The target is the 16S rRNA processing protein RimM from Spiroplasma.

Target sequence: MKDLLKIFKINKPHAIKGEVKATLLINIKDVEQLVNKVMFLQLPLLYQPVTLIKITLTNHSYILKFKEFNNINEVLAFKECYLLCQKADLELATVISQEDLTNFKVFYQDVVIGTLSHQFETKAHVVFEIQKTDQTKMMIPYVDEYVEQIDLIQQKVILKKVI

Starting minibinder sequence: MTIEELRKKIASLSKQINSYGLIIAGKPAPGADPYWLKGAANMSRSDLIFPRKFLIAEARRLAKQLKEAEEAAQ

However plausible they appear, the structures and binding effects described here are computed predictions, and none has been measured.

## Step 1: L55→A

The substitution L55→A, in helix 3 of the binder, is predicted to weaken binding. The leucine rests against target Y47, and with alanine the binder can no longer be placed reliably on the target. A methyl group is probably too small to cover the aromatic ring. The starting design remains the parent, the best design so far and the basis for the next step.

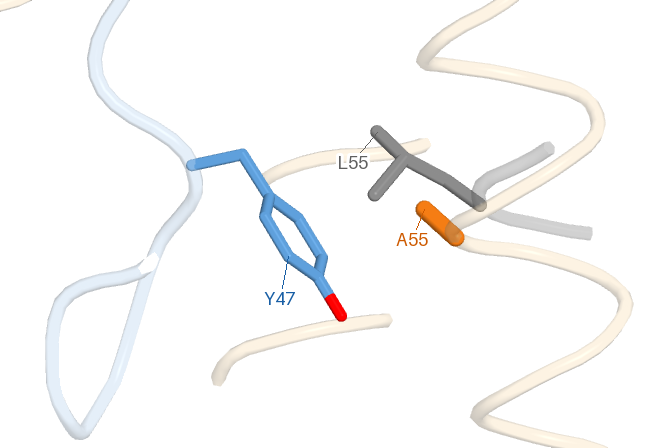
L55→A beside target Y47, with the old side chain in gray, the new one in orange and the target in blue. These views use one predicted model apiece and draw its polar contacts as dashes; the text counts only contacts that most of the models share.

## Step 2: P51→Q

P51→Q, also in helix 3, brings a large predicted gain. Both residues lie against target F40, while binder D33 and W36 lose contact with target L46 and the W36 backbone loses its hydrogen bond to target Q48. These changes do not explain the gain, which may instead come from a more regular helix, since glutamine supplies the backbone amide hydrogen that proline lacks. The variant becomes the parent.

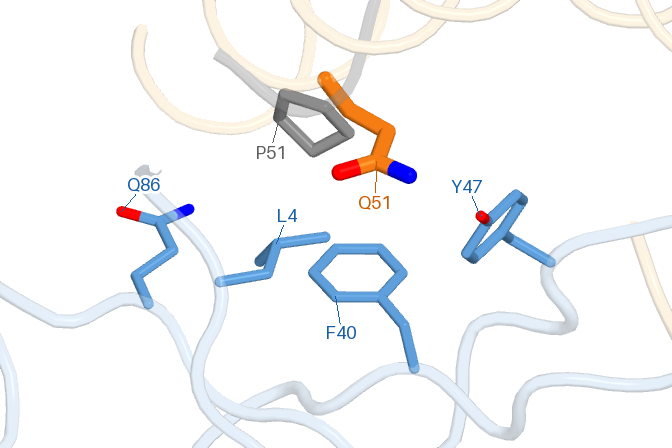
P51→Q among target L4, F40, Y47 and Q86.

## Step 3: D47→L

With D47→L, early in helix 3, the design ranks far lower. The parent's aspartate forms a hydrogen bond with target Q86, which a leucine side chain cannot do. However, the variant has no dependable binding geometry, so the cause remains uncertain. Aspartate is retained.

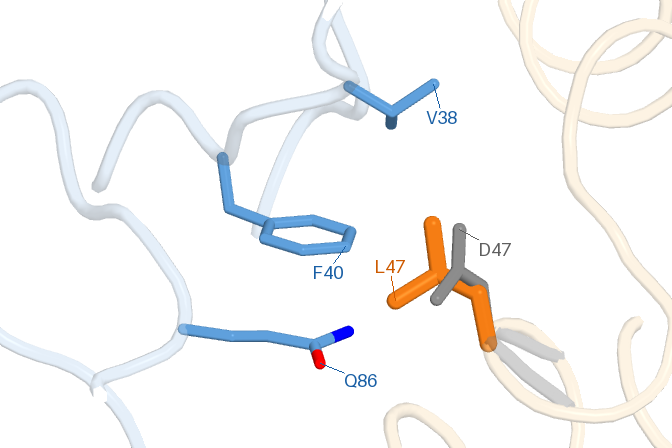
D47→L laid onto the parent's pose, near target V38, F40 and Q86.

## Step 4: F54→L

F54→L in helix 3 leaves predicted binding essentially unchanged. Phenylalanine contacts target L4 and Y47, whereas leucine contacts target M1 and L4, and binder F50 loses its contact with L4. The smaller side chain appears to trade one hydrophobic partner for another without net benefit, and it is not adopted.

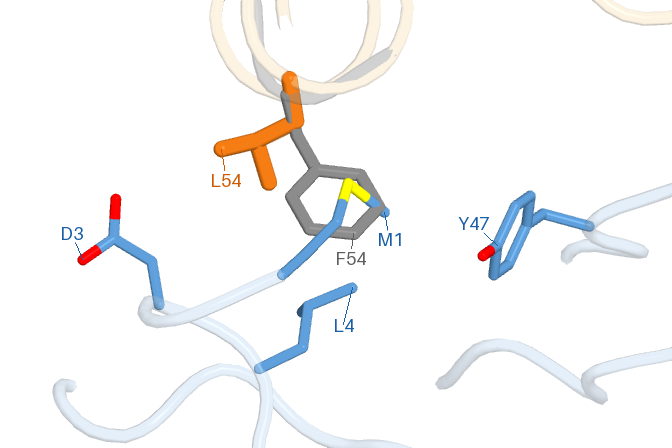
F54→L with target M1, D3, L4 and Y47.

## Step 5: F50→Y

The helix 3 variant F50→Y ranks about level with the parent. Phenylalanine sits against target D3, L4 and Q86, while the more polar tyrosine only grazes target M1, D3 and Q86. Close packing here therefore seems to contribute little. The parent keeps F50.

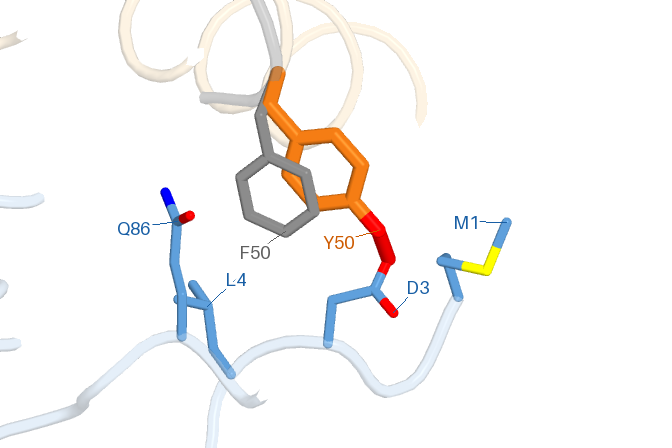
F50→Y beside target M1, D3, L4 and Q86.

## Step 6: F50→M

At the same position, F50→M yields neither a predicted gain nor a loss. The flexible methionine gives up the ring's contacts and finds no lasting partner, while the backbone of binder W36 regains its hydrogen bond to target Q48. As with tyrosine, the result suggests a tolerant position, and the parent stands.

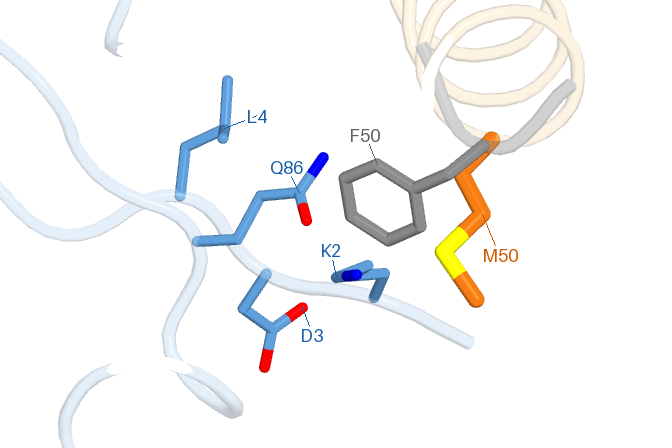
F50→M near target K2, D3, L4 and Q86.

## Step 7: K38→L

A large predicted loss follows K38→L in helix 2. The lysine lies along target E68, and the leucine variant cannot be positioned with confidence. Leucine is shorter and uncharged, so it plausibly forfeits both reach and attraction to this acidic residue. Lysine stays.

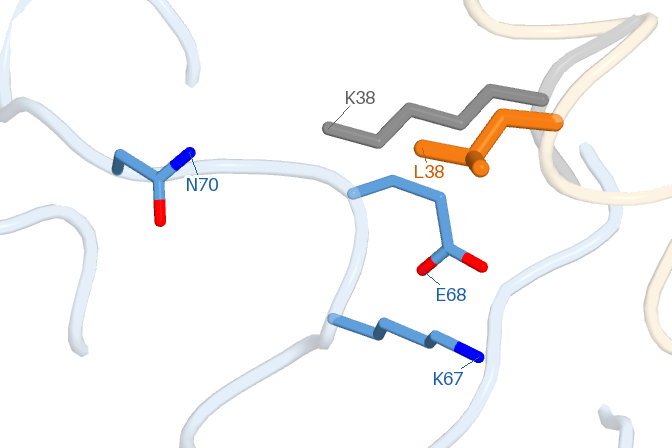
K38→L superimposed on the parent's pose, with target K67, E68 and N70.

## Step 8: S12→V

S12→V in helix 1 is predicted to weaken binding. Serine touches target L45 and forms a hydrogen bond to its backbone. Valine contacts target L45 and L46, and binder K8 also comes against L45, but neither position 12 nor binder Q16 now bonds to the L45 backbone. The added nonpolar contact apparently fails to compensate for these hydrogen bonds, and serine is kept.

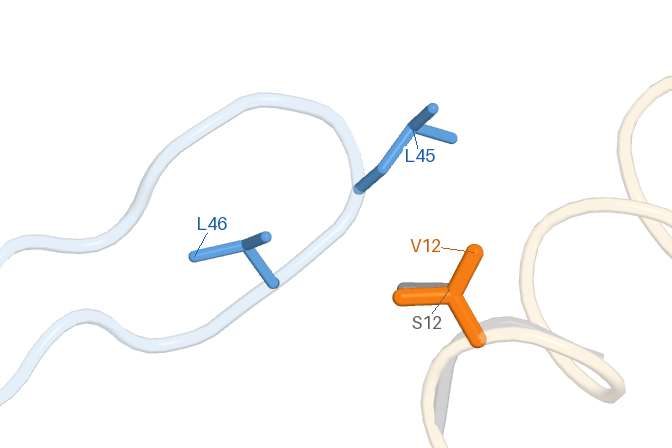
S12→V next to target L45 and L46.

## Step 9: E58→P

The design carrying E58→P in helix 3 ranks far lower and is set aside. Glutamate only brushes target Y47, and proline makes no persistent contact. Binder L13 also parts from Y47, although binder W36 and K38 gain hydrogen bonds to target Q48 and E68, respectively. Removing the glutamate may unsettle the arrangement around Y47, and proline may additionally distort the helix.

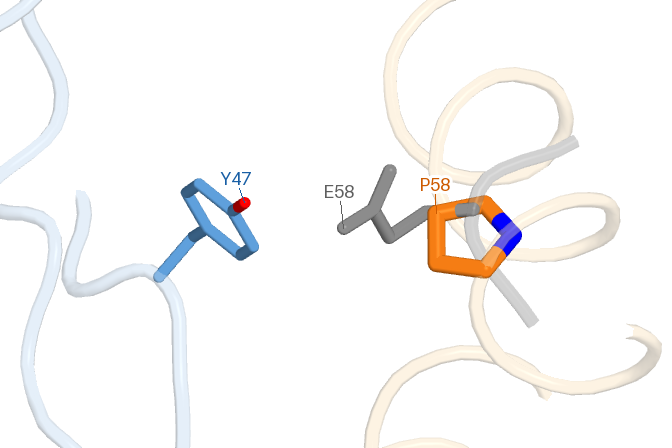
E58→P near target Y47.

## Step 10: L13→F

Predicted binding holds steady with L13→F in helix 1. Leucine meets target Y47, and phenylalanine preserves that contact while also reaching target L45. Binder K38 gains a hydrogen bond to the backbone of target E68. The site seems to accommodate a larger hydrophobic group without rewarding it, so leucine remains.

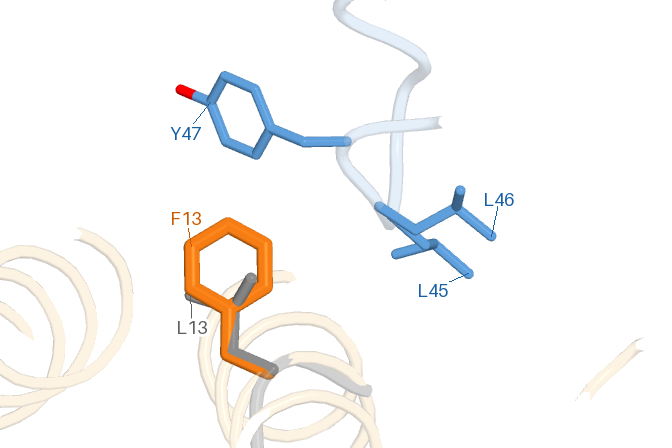
L13→F with target L45, L46 and Y47.

## Step 11: K9→I

K9→I, in helix 1, is predicted to strengthen binding. Lysine bonds to the backbone of target P44 and leans on target L45, whereas isoleucine only skims both. Elsewhere, binder K38 gains a hydrogen bond to the target E68 backbone, but that bond also appears in step 10 without benefit, so the contacts offer no clear explanation. The new parent carries K9→I/P51→Q.

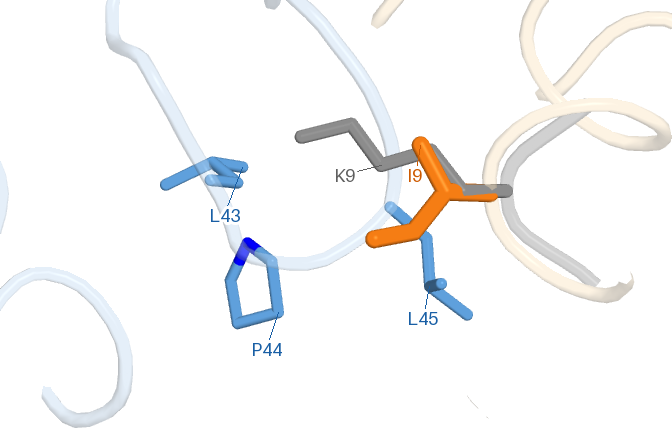
K9→I beside target L43, P44 and L45.

## Step 12: E58→A

E58→A produces a large predicted loss. The glutamate in helix 3 has only a glancing contact with target Y47, yet the alanine variant has no reliable placement. Because alanine suits helices well, the result points to a need for the glutamate itself, beyond any backbone strain from proline in step 9. The parent is unchanged.

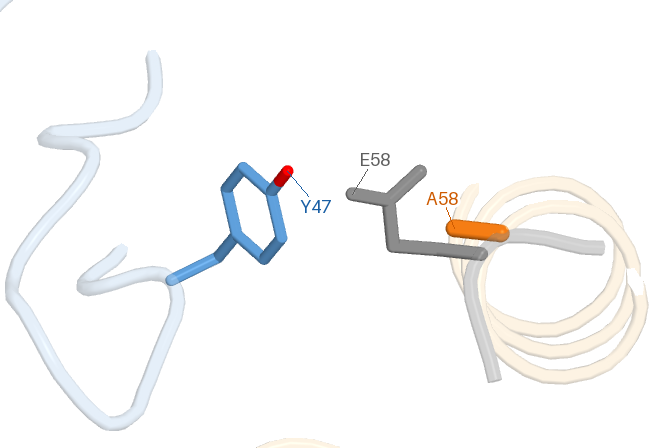
E58→A alongside target Y47.

## Step 13: G39→E

In helix 2, G39→E is predicted to weaken binding greatly. Glycine lightly touches target Q48, P49 and E68, and no trustworthy complex emerges with glutamate. A side chain here probably crowds the target, and its negative charge may also repel E68. Glycine is retained.

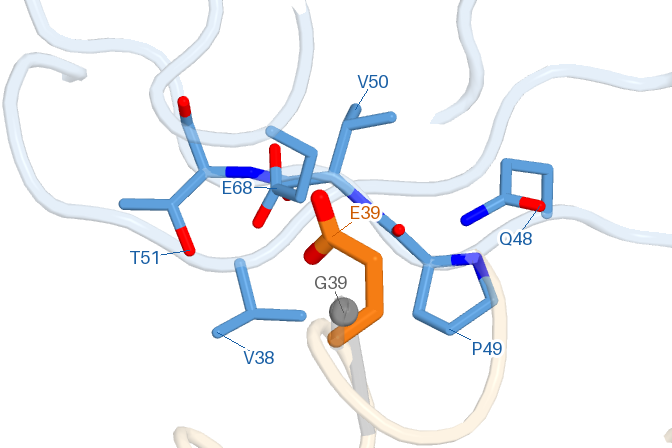
G39→E laid onto the parent's pose, among target V38, Q48, P49, V50, T51 and E68.

## Step 14: E58→M

E58→M in helix 3 ranks far lower than the parent and is discarded. Methionine engages target Y47 more fully than glutamate does, but binder L13 loses contact with Y47, as does binder N42 with target K67. Proline, alanine and methionine all remove the carboxylate, which suggests that its charge or polarity matters more than its faint direct contact would imply.

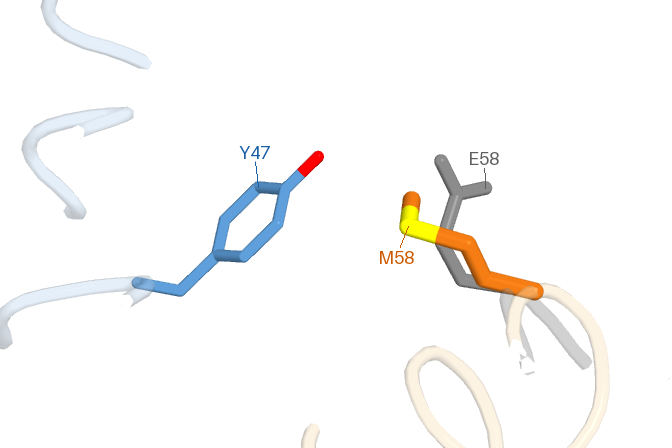
E58→M next to target Y47.

## Step 15: D47→L

Applied to the parent that now contains I9, D47→L gives a predicted gain and is carried forward. This helix 3 position exchanges its hydrogen bond to target Q86 for packing against target V38, F40 and Q86, while binder M43 releases V38. Leucine plausibly suits this largely nonpolar patch. Yet the same substitution ranks far lower in step 3, where the parent differs only at position 9. Its effect thus appears to depend on the background, for reasons the contacts do not reveal.

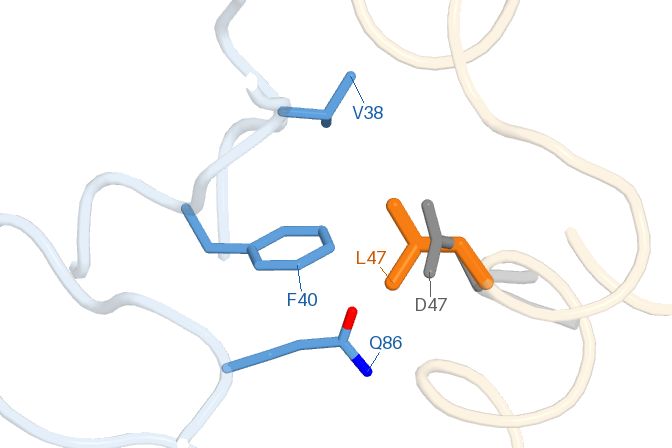
D47→L with target V38, F40 and Q86.

## Step 16: R61→E

The charge reversal R61→E in helix 3 makes no appreciable difference to the ranking. Neither residue holds a contact with the target, which probably explains the tolerance, although binder K38 loses its packing against target E68. Arginine is kept.

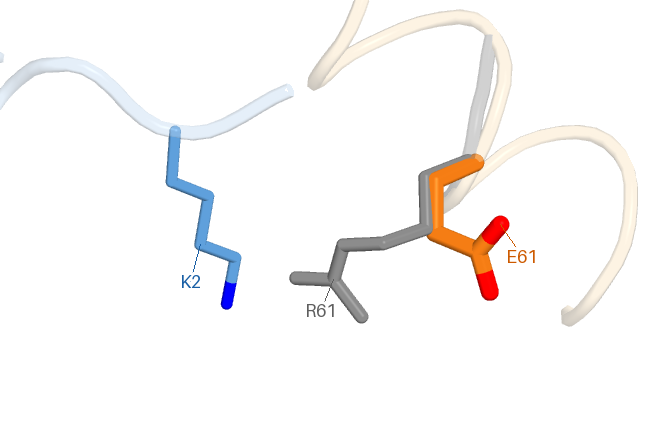
R61→E shown with target K2.

## The final design and the target's preferences

The best design combines K9→I/D47→L/P51→Q. It ranks far higher than the starting design, and its interface is predicted with confidence.

Final sequence: MTIEELRKIIASLSKQINSYGLIIAGKPAPGADPYWLKGAANMSRSLLIFQRKFLIAEARRLAKQLKEAEEAAQ

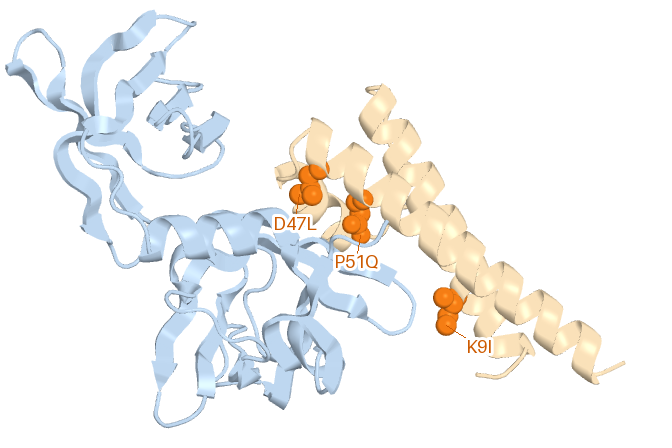
The final complex, with the target in pale blue, the binder in pale orange and the side chains that differ from the start as orange spheres.

The predictions favor hydrophobic cover for the target's nonpolar strand residues. Binder L13, F54 and L55 surround target Y47, binder M43 and L47 cover target F40, and binder W36 and M43 meet target P49. Glutamine is strongly preferred to proline at binder position 51, while leucine at 47 is favored only alongside I9.

Polar contacts complete the modelled interface. In helix 1, the small hydroxyl side chain of S12 and the amide of Q16 bond to the target backbone around L45. In helix 2, the Y35 and W36 backbones bond to target Q48, and the aromatic Y35 reaches target F69 and E74. Binder K38 offers a positive charge to target E68, and binder N42 bonds to target K67 and E68.

Within the binder, the predictions argue against shortening L55 to alanine, making S12 or K38 hydrophobic, placing glutamate at G39, or replacing E58. Positions 13, 50, 54 and 61 accept the alternatives tried, but with no predicted gain.